# Side-chain replacements in a nanobody designed against HisH

The surface covered by the starting nanobody is made largely of loops, where an exposed glutamate lies beside a stretch of small residues and accessible backbone. It belongs to HisH, a subunit of imidazole glycerol phosphate synthase from Shouchella clausii. All structures and binding effects described here are computed predictions, not experimental observations.

Target sequence: MIGIIDYGMGNLHSVSKALERLAIPYFISSDGEELAKAKALILPGVGAFPDAMNILTQTNVQPFLDNWVAENKPLLGICLGMQLLFESSNEHQPTAGLGYLPGRVERFSGTTAEGHAYKVPHMGWNKLEFHRPTPLTEGVPDGYVYFVHSYVVRTETDIVVASSDYYQSVPAIVQKGQVYGMQFHPEKSSTVGMALLKRFGQLVEGN

Starting nanobody: DVQLQASGGGSVQAGGSLRLSCVASQNISGIVLAGWYRQVPGSQRERVALIKSGGTIYAGSVEGRFTISRDNAKNSIYLQMNNLKPEDSAVYYCRALLTSDYWGQGTQVTVSS

Predicted starting complex, target first:
């Protein structure tokens, strides 16, 4: 059973519906004692990084997650939730993240090296480029996923499982141990997104 | 506007210890997080240790051997490195996140087998 963390910032409905379509058992909770009973957690998120971190700290979700990760239990961050897994963000103000993954979150510059302007946010369908096989991506077809973000992760190449190209390399899927992240919205990414969520559910059952 | 001065590196034999120090030019009581990172020439800088309000985080390769700490009164961040291995040889950089993200100039650690 997968626990979806409800901390007040995320489109829980879309994620829940995706899991229902995949027949993956799930529950939604804001309570660490209830979440501790899950086999894996999903940390969703939309909105601003500092707002999310403030809520996680004030509601004691952060200490619970720290212990969860220390016990090597599966955690998947989606969109903002992926970004929160990193050390820091400069969104609005310098803010410490959860720090489970090495790296930091910075805004797209909006200008190429040649001086040409480009649109921020990165919004729309973009192709995933898989860099190495992992259990999470086994059997997942090539294709496009849906992005909507103004801030991008800067991280070590050895944790980047898949990337997309948007005037720079964009880490799209990251993994270190049992900590996973997806910058796009798999719940809104049709065949590829559903395949990735299905694989995550299968890994949880097999463990 | 904040300067970080890293020191305490040097050469030691495997199994030895070193203590790295990072002294800030300004008060660090308000830092958001602090850390130590290391880089071998030709490689990306990798995280070694972080300290933040929620606690400390260590790279798996150094857990149990290294300890990060800070002393606000001395405006200092420390890395105690015990049971050093040749794989720990690198330039070590300290980091402090305050109003901006600040980095030290680095201090060389060399561990001989």
């Amino acid at each position: 059973m997968i626990g979806i963390i409800d901390y007040g910032m995320g489109n829980l409905h879309s994620v829940s519906k995706a899991l229902e379509r995949l027949a993956i058992p799930y529950f939604i909770s804001s309570d660490g004692e209830e979440l501790a009973k899950a086999k894996a957690l999903i940390l969703p998120g939309v909105g601003a990084f500092p707002d999310a971190m403030n809520i996680l700290t004030q509601t004691n979700v952060q200490p619970f997650l720290d212990n969860w990760v220390a016990e090597n239990k599966p955690l998947l961050g989606i969109c903002l939730g992926m970004q929160l897994l990193f050390e820091s963000s400069n969104e609005h103000q310098p803010t410490a993240g959860l720090g489970y993954l090495p790296g930091r979150v910075e805004r797209f510059s909006g200008t190429t090296a040649e001086g040409h302007a480009y649109k921020v946010p990165h919004m729309g369908w973009n192709k995933l480029e898989f860099h190495r096989p992992t259990p999470l991506t086994e059997g997942v077809p090539d294709g496009y996923v849906y992005f909507v973000h103004s801030y991008v992760v800067r991280t070590e190449t050895d944790i980047v499982v898949a990337s997309s190209d948007y005037y720079q390399s964009v880490p799209a899927i990251v993994q270190k141990g049992q900590v996973y992240g997806m910058q796009f919205h798999p719940e809104k990414s049709s065949t590829v997104g559903m395949a990735l969520l299905k694989r995550f559910g299968q890994l949880v059952e097999g463990n | 506007d904040v300067q970080l001065q890293a020191s305490g590196g040097g050469s030691v034999q495997a199994g030895g210890s070193l203590r790295l120090s990072c002294v800030a030019s300004q008060n660090i009581s308000g830092i958001v997080l602090a850390g130590w990172y290391r880089q071998v020439p030709g490689s990306q800088r990798e995280r070694v240790a972080l300290i933040k309000s929620g606690g400390t985080i260590y790279a798996g390769s150094v857990e149990g051997r290294f300890t990060i700490s800070r002393d606000n009164a001395k405006n200092s961040i420390y890395l105690q490195m015990n049971n050093l291995k040749p794989e720990d040889s690198a330039v070590y950089y300290c980091r402090a996140l305050l109003t901006s993200d600040y980095w030290g100039q680095g201090t060389q650690v060399t561990v001989s087998s």

Numbering is sequential along each chain and follows no antibody scheme. At the outset, binder Y37, R47, L50 and R95 surround target E87. Binder V32, L33, I57 and L97 rest on the target loop from P94 to G99, and binder Q44 hydrogen-bonds to target T157. Each step alters the parent sequence, meaning the best design so far, and is compared with it.

## 1. L33W

Binder L33, in CDR1, packs against target A96. For the L33W variant, the prediction is a large loss of affinity, and the parent sequence stays. No reliable bound arrangement emerges, perhaps because the bulky indole cannot be accommodated in this parent.

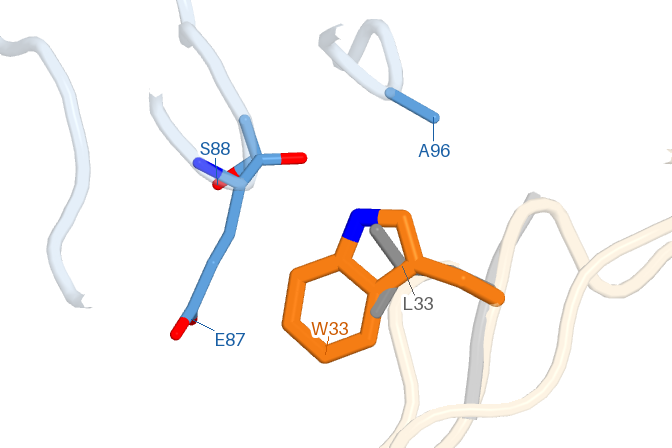
L33W, overlaid on the parent's pose near target E87, S88 and A96, with the old side chain gray, the new one orange and target residues blue. Throughout, dashed lines are the polar contacts of just the one model drawn; some don't hold up in repeat predictions, and the text doesn't count them.

## 2. K52H

Binder K52, in CDR2, only grazes target Q62, G97 and L98. The modelled interaction suffers badly with K52H, and the replacement is dropped. The variant cannot be placed confidently on the target. Histidine is shorter than lysine and mostly neutral, so reach or positive charge may matter here.

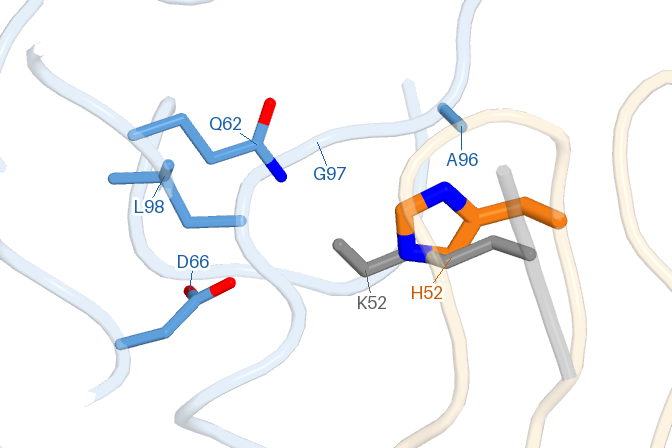
K52H with target Q62, D66, A96, G97 and L98.

## 3. L33F

Phenylalanine replaces binder L33, the leucine resting on target A96. Set against the parent sequence, predicted affinity comes out far behind, and lysine 52 and leucine 33 both remain as they began. Again the binding geometry is uncertain, which suggests that this parent adapts poorly to an aromatic ring at 33.

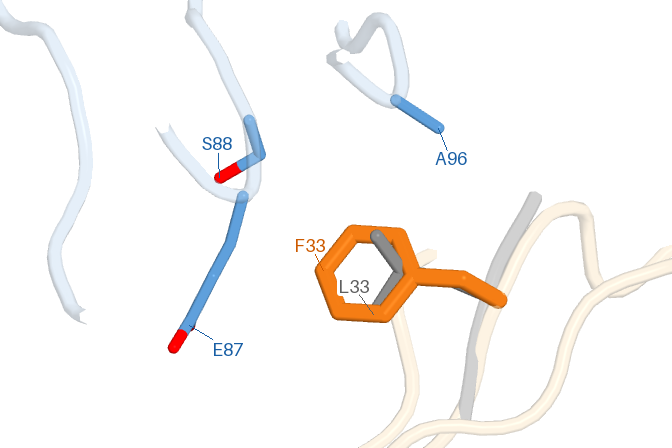
L33F, overlaid on the parent's pose near target E87, S88 and A96.

## 4. K52R

Arginine replaces binder K52, which lies at the margin of target Q62, G97 and L98. Computed binding goes up, and K52R enters the parent sequence.

R52 packs against Q62 and A96, forms a salt bridge with D66 and hydrogen-bonds to the L98 backbone. Its long side chain and broad guanidinium group probably let it serve both the carboxylate and the loop. Nearby, the binder S53 backbone gains a hydrogen bond to Q62, and binder I57 settles against D66 and Y100. These gains apparently outweigh the loss of binder R47's packing on E87 and binder R95's hydrogen bond to S88.

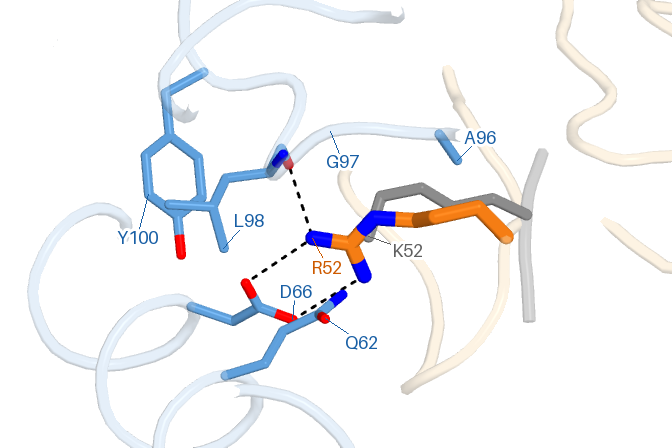
K52R with target Q62, D66, A96, G97, L98 and Y100.

## 5. T56A

Binder T56, in CDR2, makes only glancing contact with target D66. In silico, T56A should raise affinity, and it is carried forward. A56 is equally peripheral, and binder L97 loses its packing on target P94, so the contacts do not explain the gain.

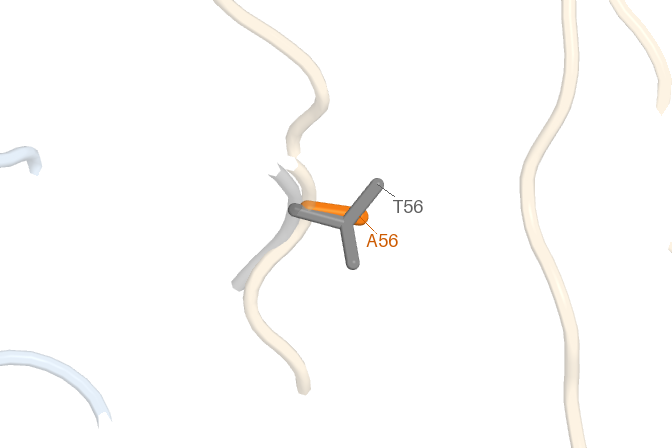
T56A, with no target residue close enough to be drawn.

## 6. V32T and I57L

Binder V32, in CDR1, packs on target P94, T95 and A96, while binder I57, in CDR2, lies against D66, G99 and Y100. The double replacement gives a predicted loss of affinity and is not kept.

T32 merely brushes A96, and L57 retains only G99. Binder Y37, R95 and L97 pick up contacts with target E87, S88 and P94, respectively, without compensating. Added polarity at 32 or altered branching at 57 could each loosen the packing, but their effects cannot be separated.

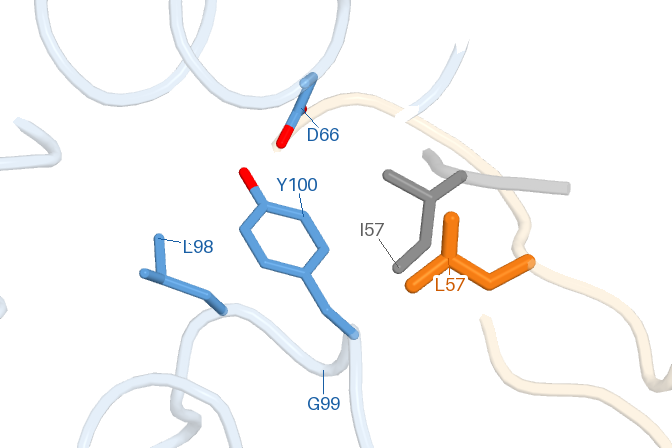
I57L with target D66, L98, G99 and Y100.

## 7. S53R

Binder S53, in CDR2, hydrogen-bonds to target Q62 through its backbone. The predicted interaction is essentially unaffected by S53R, and the parent sequence stands. R53 preserves that bond, adds one to target N54 and packs on T57. The cost of ordering a long, flexible side chain may cancel these additions.

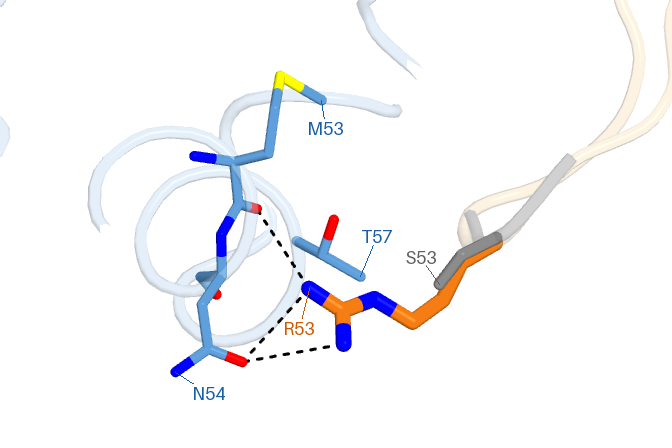
S53R with target M53, N54 and T57.

## 8. L33F and S53P

This step pairs replacements at binder L33, which packs on target A96, and binder S53, whose backbone bonds to Q62. The variant's predicted affinity comes out ahead, and both replacements join the parent sequence.

F33 packs on E87 and S88 instead of A96. P53 keeps the backbone bond, and binder R52 packs more steadily on Q62. Proline may stiffen CDR2 in a suitable shape while the phenyl ring covers neighboring surface. Neither can be credited alone. L33F fared very poorly in step 3, so its effect seems to depend on the accompanying residues, now including R52, P53 and A56.

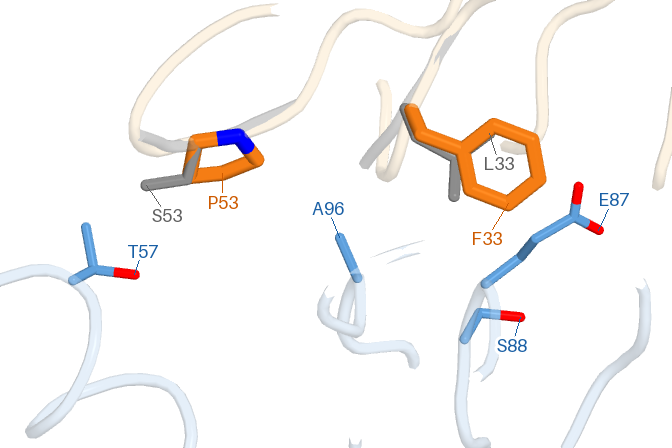
L33F and S53P with target T57, E87, S88 and A96.

## 9. R52G and R95K

Binder R52 engages target Q62, D66, A96 and L98. Binder R95, in CDR3, forms a salt bridge with E87, close to the like charge of target R104. With R52G and R95K, modelled binding goes down sharply, and both arginines stay.

No dependable complex is obtained. Glycine removes the side chain that reaches D66, and lysine keeps the charge at 95 but changes its hydrogen-bonding geometry. Either could contribute.

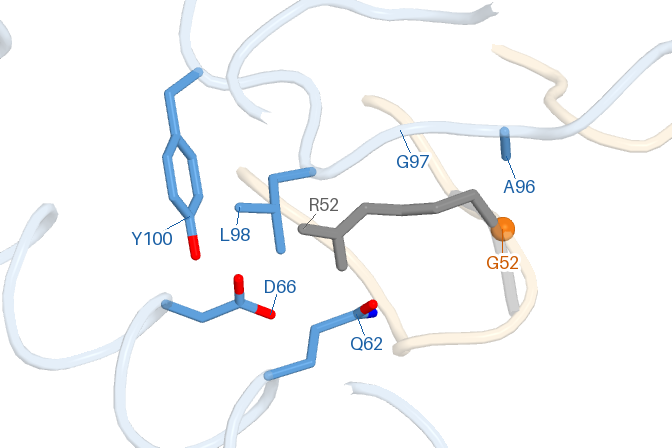
R52G, overlaid on the parent's pose near target Q62, D66, A96, G97, L98 and Y100.

## 10. D101E

Binder D101, in CDR3, sits at the edge of contact with target R104. In silico, D101E should leave affinity about the same, and it is not adopted. E101 keeps both the negative charge and the marginal contact. Binder Y37 loses its hydrogen bond to E87 and binder R52 its packing on Q62, at no evident cost.

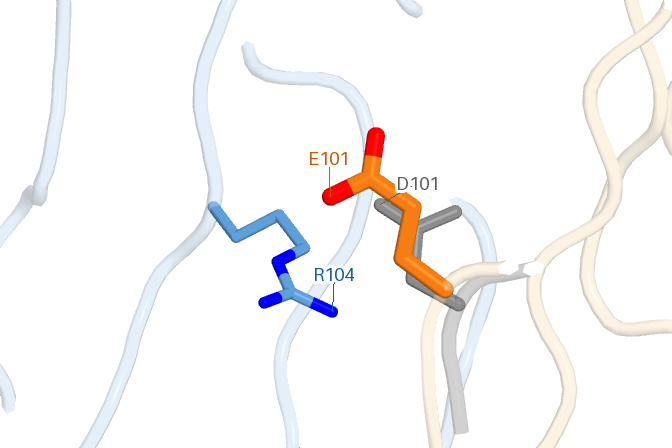
D101E with target R104.

## 11. S100G

Binder S100, in CDR3, has no persistent contact with the target. S100G gives predicted parity, leaving the parent sequence unchanged. G100 also stays clear of the target, consistent with a side chain that contributes little. The same Y37 and R52 contacts lapse as in step 10, suggesting that neither is decisive.

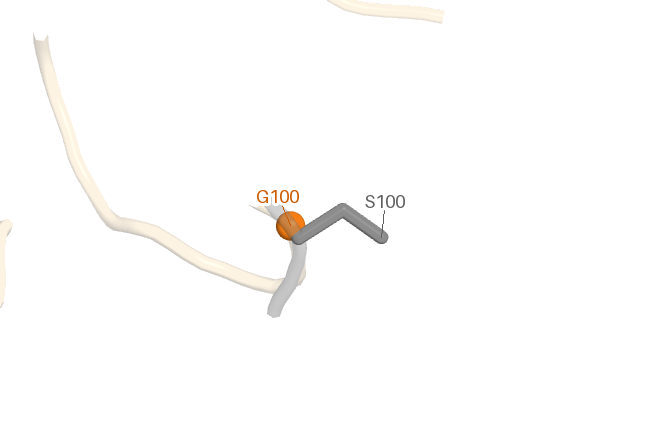
S100G, with no target residue near enough to be drawn.

## 12. I57P

Binder I57 spans target D66, G99 and Y100. The computed interaction suffers with I57P, so isoleucine is retained.

P57 packs only on Y100. Binder F33 shifts from S88 toward A96, and binder R47 loses its salt bridge with E87, although binder R52 gains hydrogen bonds to Q62 and the G97 backbone. As with leucine in step 6, the replacement covers less of this patch, suggesting that isoleucine's shape suits it.

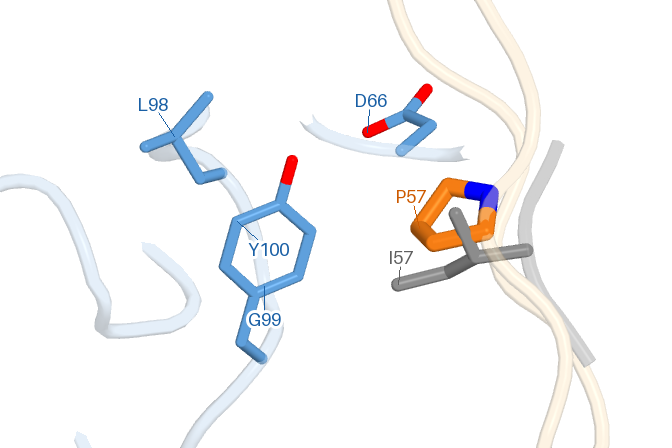
I57P with target D66, L98, G99 and Y100.

## 13. D101N

An amide replaces the carboxylate of binder D101, which lightly touches target R104. Predicted affinity comes out far behind that of the parent sequence, and the replacement is discarded.

N101 has no stable target contact, while binder R52 and I57 lose packing on Q62 and Y100, respectively. Since glutamate is tolerated, negative charge is the likely requirement. It may ease the repulsion between binder R95 and target R104.

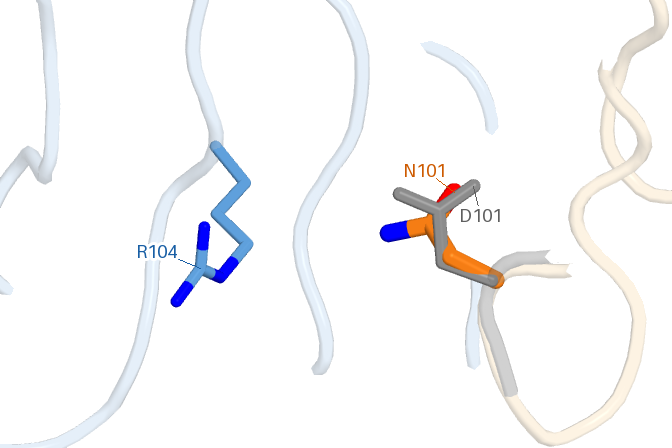
D101N with target R104.

## 14. G54W and D101E

Binder G54, in CDR2, skims target T57, Q62 and P63, and binder D101 skims R104. With G54W and D101E together, predicted binding goes down steeply, and the pair is set aside.

W54 packs on target M53, T57, Q62, A96 and G97, and E101 forms a salt bridge with R104. However, binder R52 loses its packing on Q62 and A96, and binder P53 its backbone bond to Q62. D101E alone is neutral, so tryptophan is the likelier cause, probably by displacing CDR2.

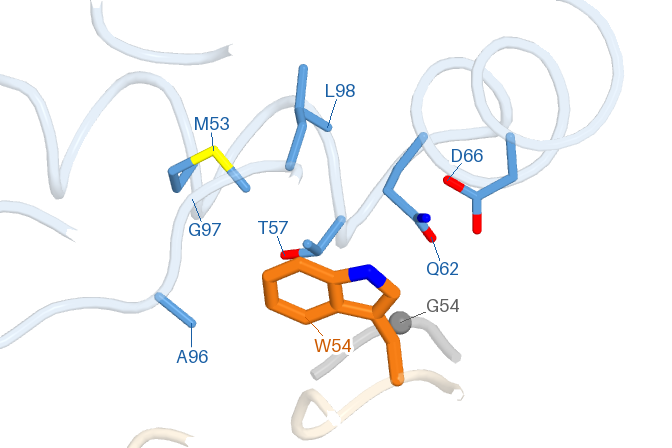
G54W with target M53, T57, Q62, D66, A96, G97 and L98.

## 15. G54Q

Glutamine replaces binder G54, which barely reaches target T57, Q62 and P63. In silico, G54Q should lower affinity greatly, and glycine stays.

Q54 packs on T57 and Q62, but the same R52 and P53 contacts disappear as with tryptophan. That two such different side chains act alike suggests a need for glycine's small size or backbone freedom.

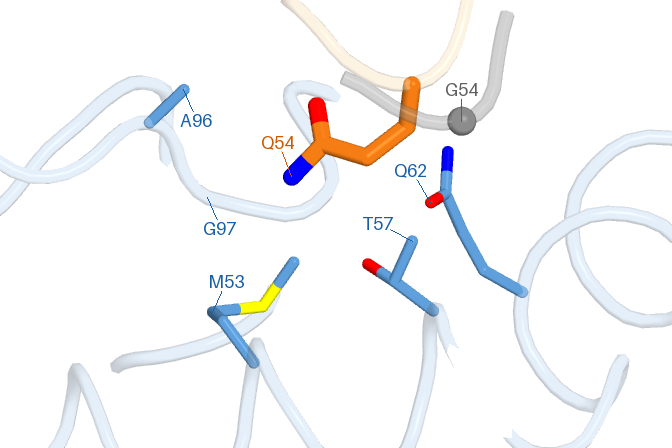
G54Q with target M53, T57, Q62, A96 and G97.

## 16. R95G

Binder R95 pairs with target E87 while lying near R104. The R95G variant shows a large predicted loss of affinity and is not kept. Its position on the target is unresolved. The salt bridge apparently matters more than any relief from repulsion by R104, although glycine may also loosen CDR3.

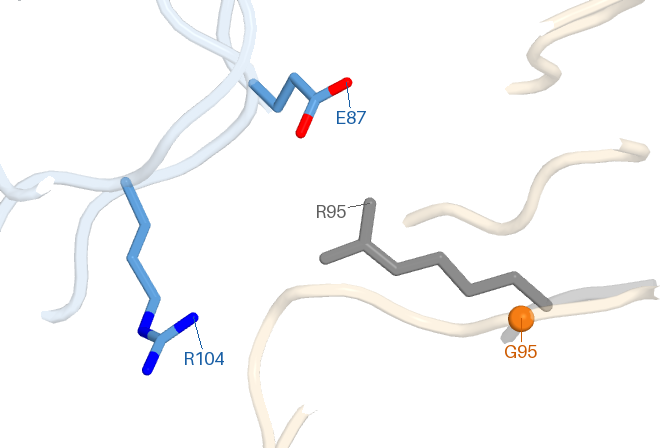
R95G with target E87 and R104.

## 17. F33Y and D101E

Binder F33 packs on target E87 and S88, and binder D101 borders R104. The modelled interaction suffers with F33Y and D101E, and the parent sequence stands.

Y33 packs on and hydrogen-bonds to E87 but loses S88, while E101 remains marginal. Given step 10, tyrosine is the more probable cause. Its hydroxyl may not repay the cost of shedding water beside a carboxylate that already has partners.

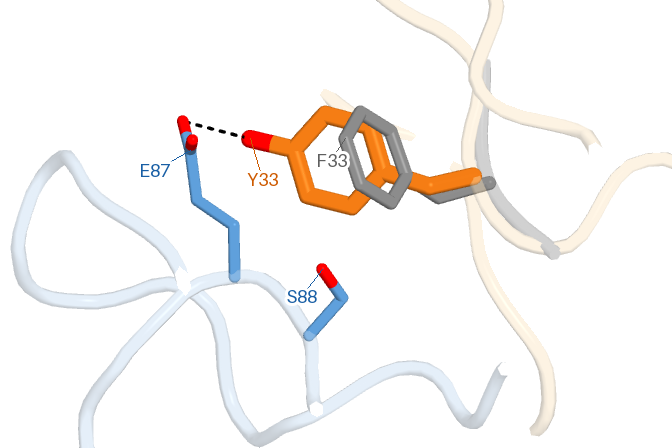
F33Y with target E87 and S88.

## The resulting design and the target's preferences

The best design overall carries L33F, K52R, S53P and T56A. Its interface is modelled with confidence, and its predicted binding is far better than that of the starting nanobody.

Final nanobody: DVQLQASGGGSVQAGGSLRLSCVASQNISGIVFAGWYRQVPGSQRERVALIRPGGAIYAGSVEGRFTISRDNAKNSIYLQMNNLKPEDSAVYYCRALLTSDYWGQGTQVTVSS

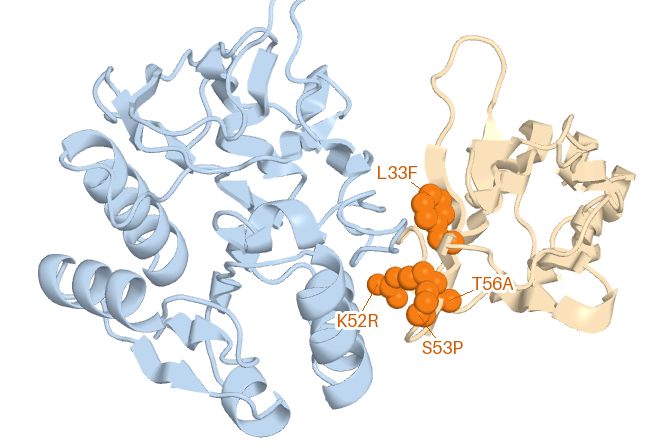
The whole final complex, with the target pale blue, the binder pale orange and side chains that differ from the start as orange spheres.

The predictions favor a binder that meets the target's carboxylates with arginine. Binder R52 bridges to D66 and bonds to the L98 backbone, while binder R47 and R95 pair with E87, assisted by Y37. An acidic residue at binder position 101, near target R104, is also preferred.

Around these charges, the models favor close nonpolar packing, with binder V32 on P94 to A96 and binder I57 across D66, G99 and Y100. F33 is favored over E87 and S88, but only in the setting of the revised CDR2. That loop does best with glycine at 54, alanine at 56 and, alongside F33, proline at 53, whose backbone bonds to target Q62.

The predictions argue against histidine at binder position 52, glycine at 95, added bulk at 54, proline at 57 and loss of charge at 101. Tryptophan and probably tyrosine are poor choices at 33 in the settings tried. Extra contacts are not enough, especially when they displace those that hold CDR2 against the target.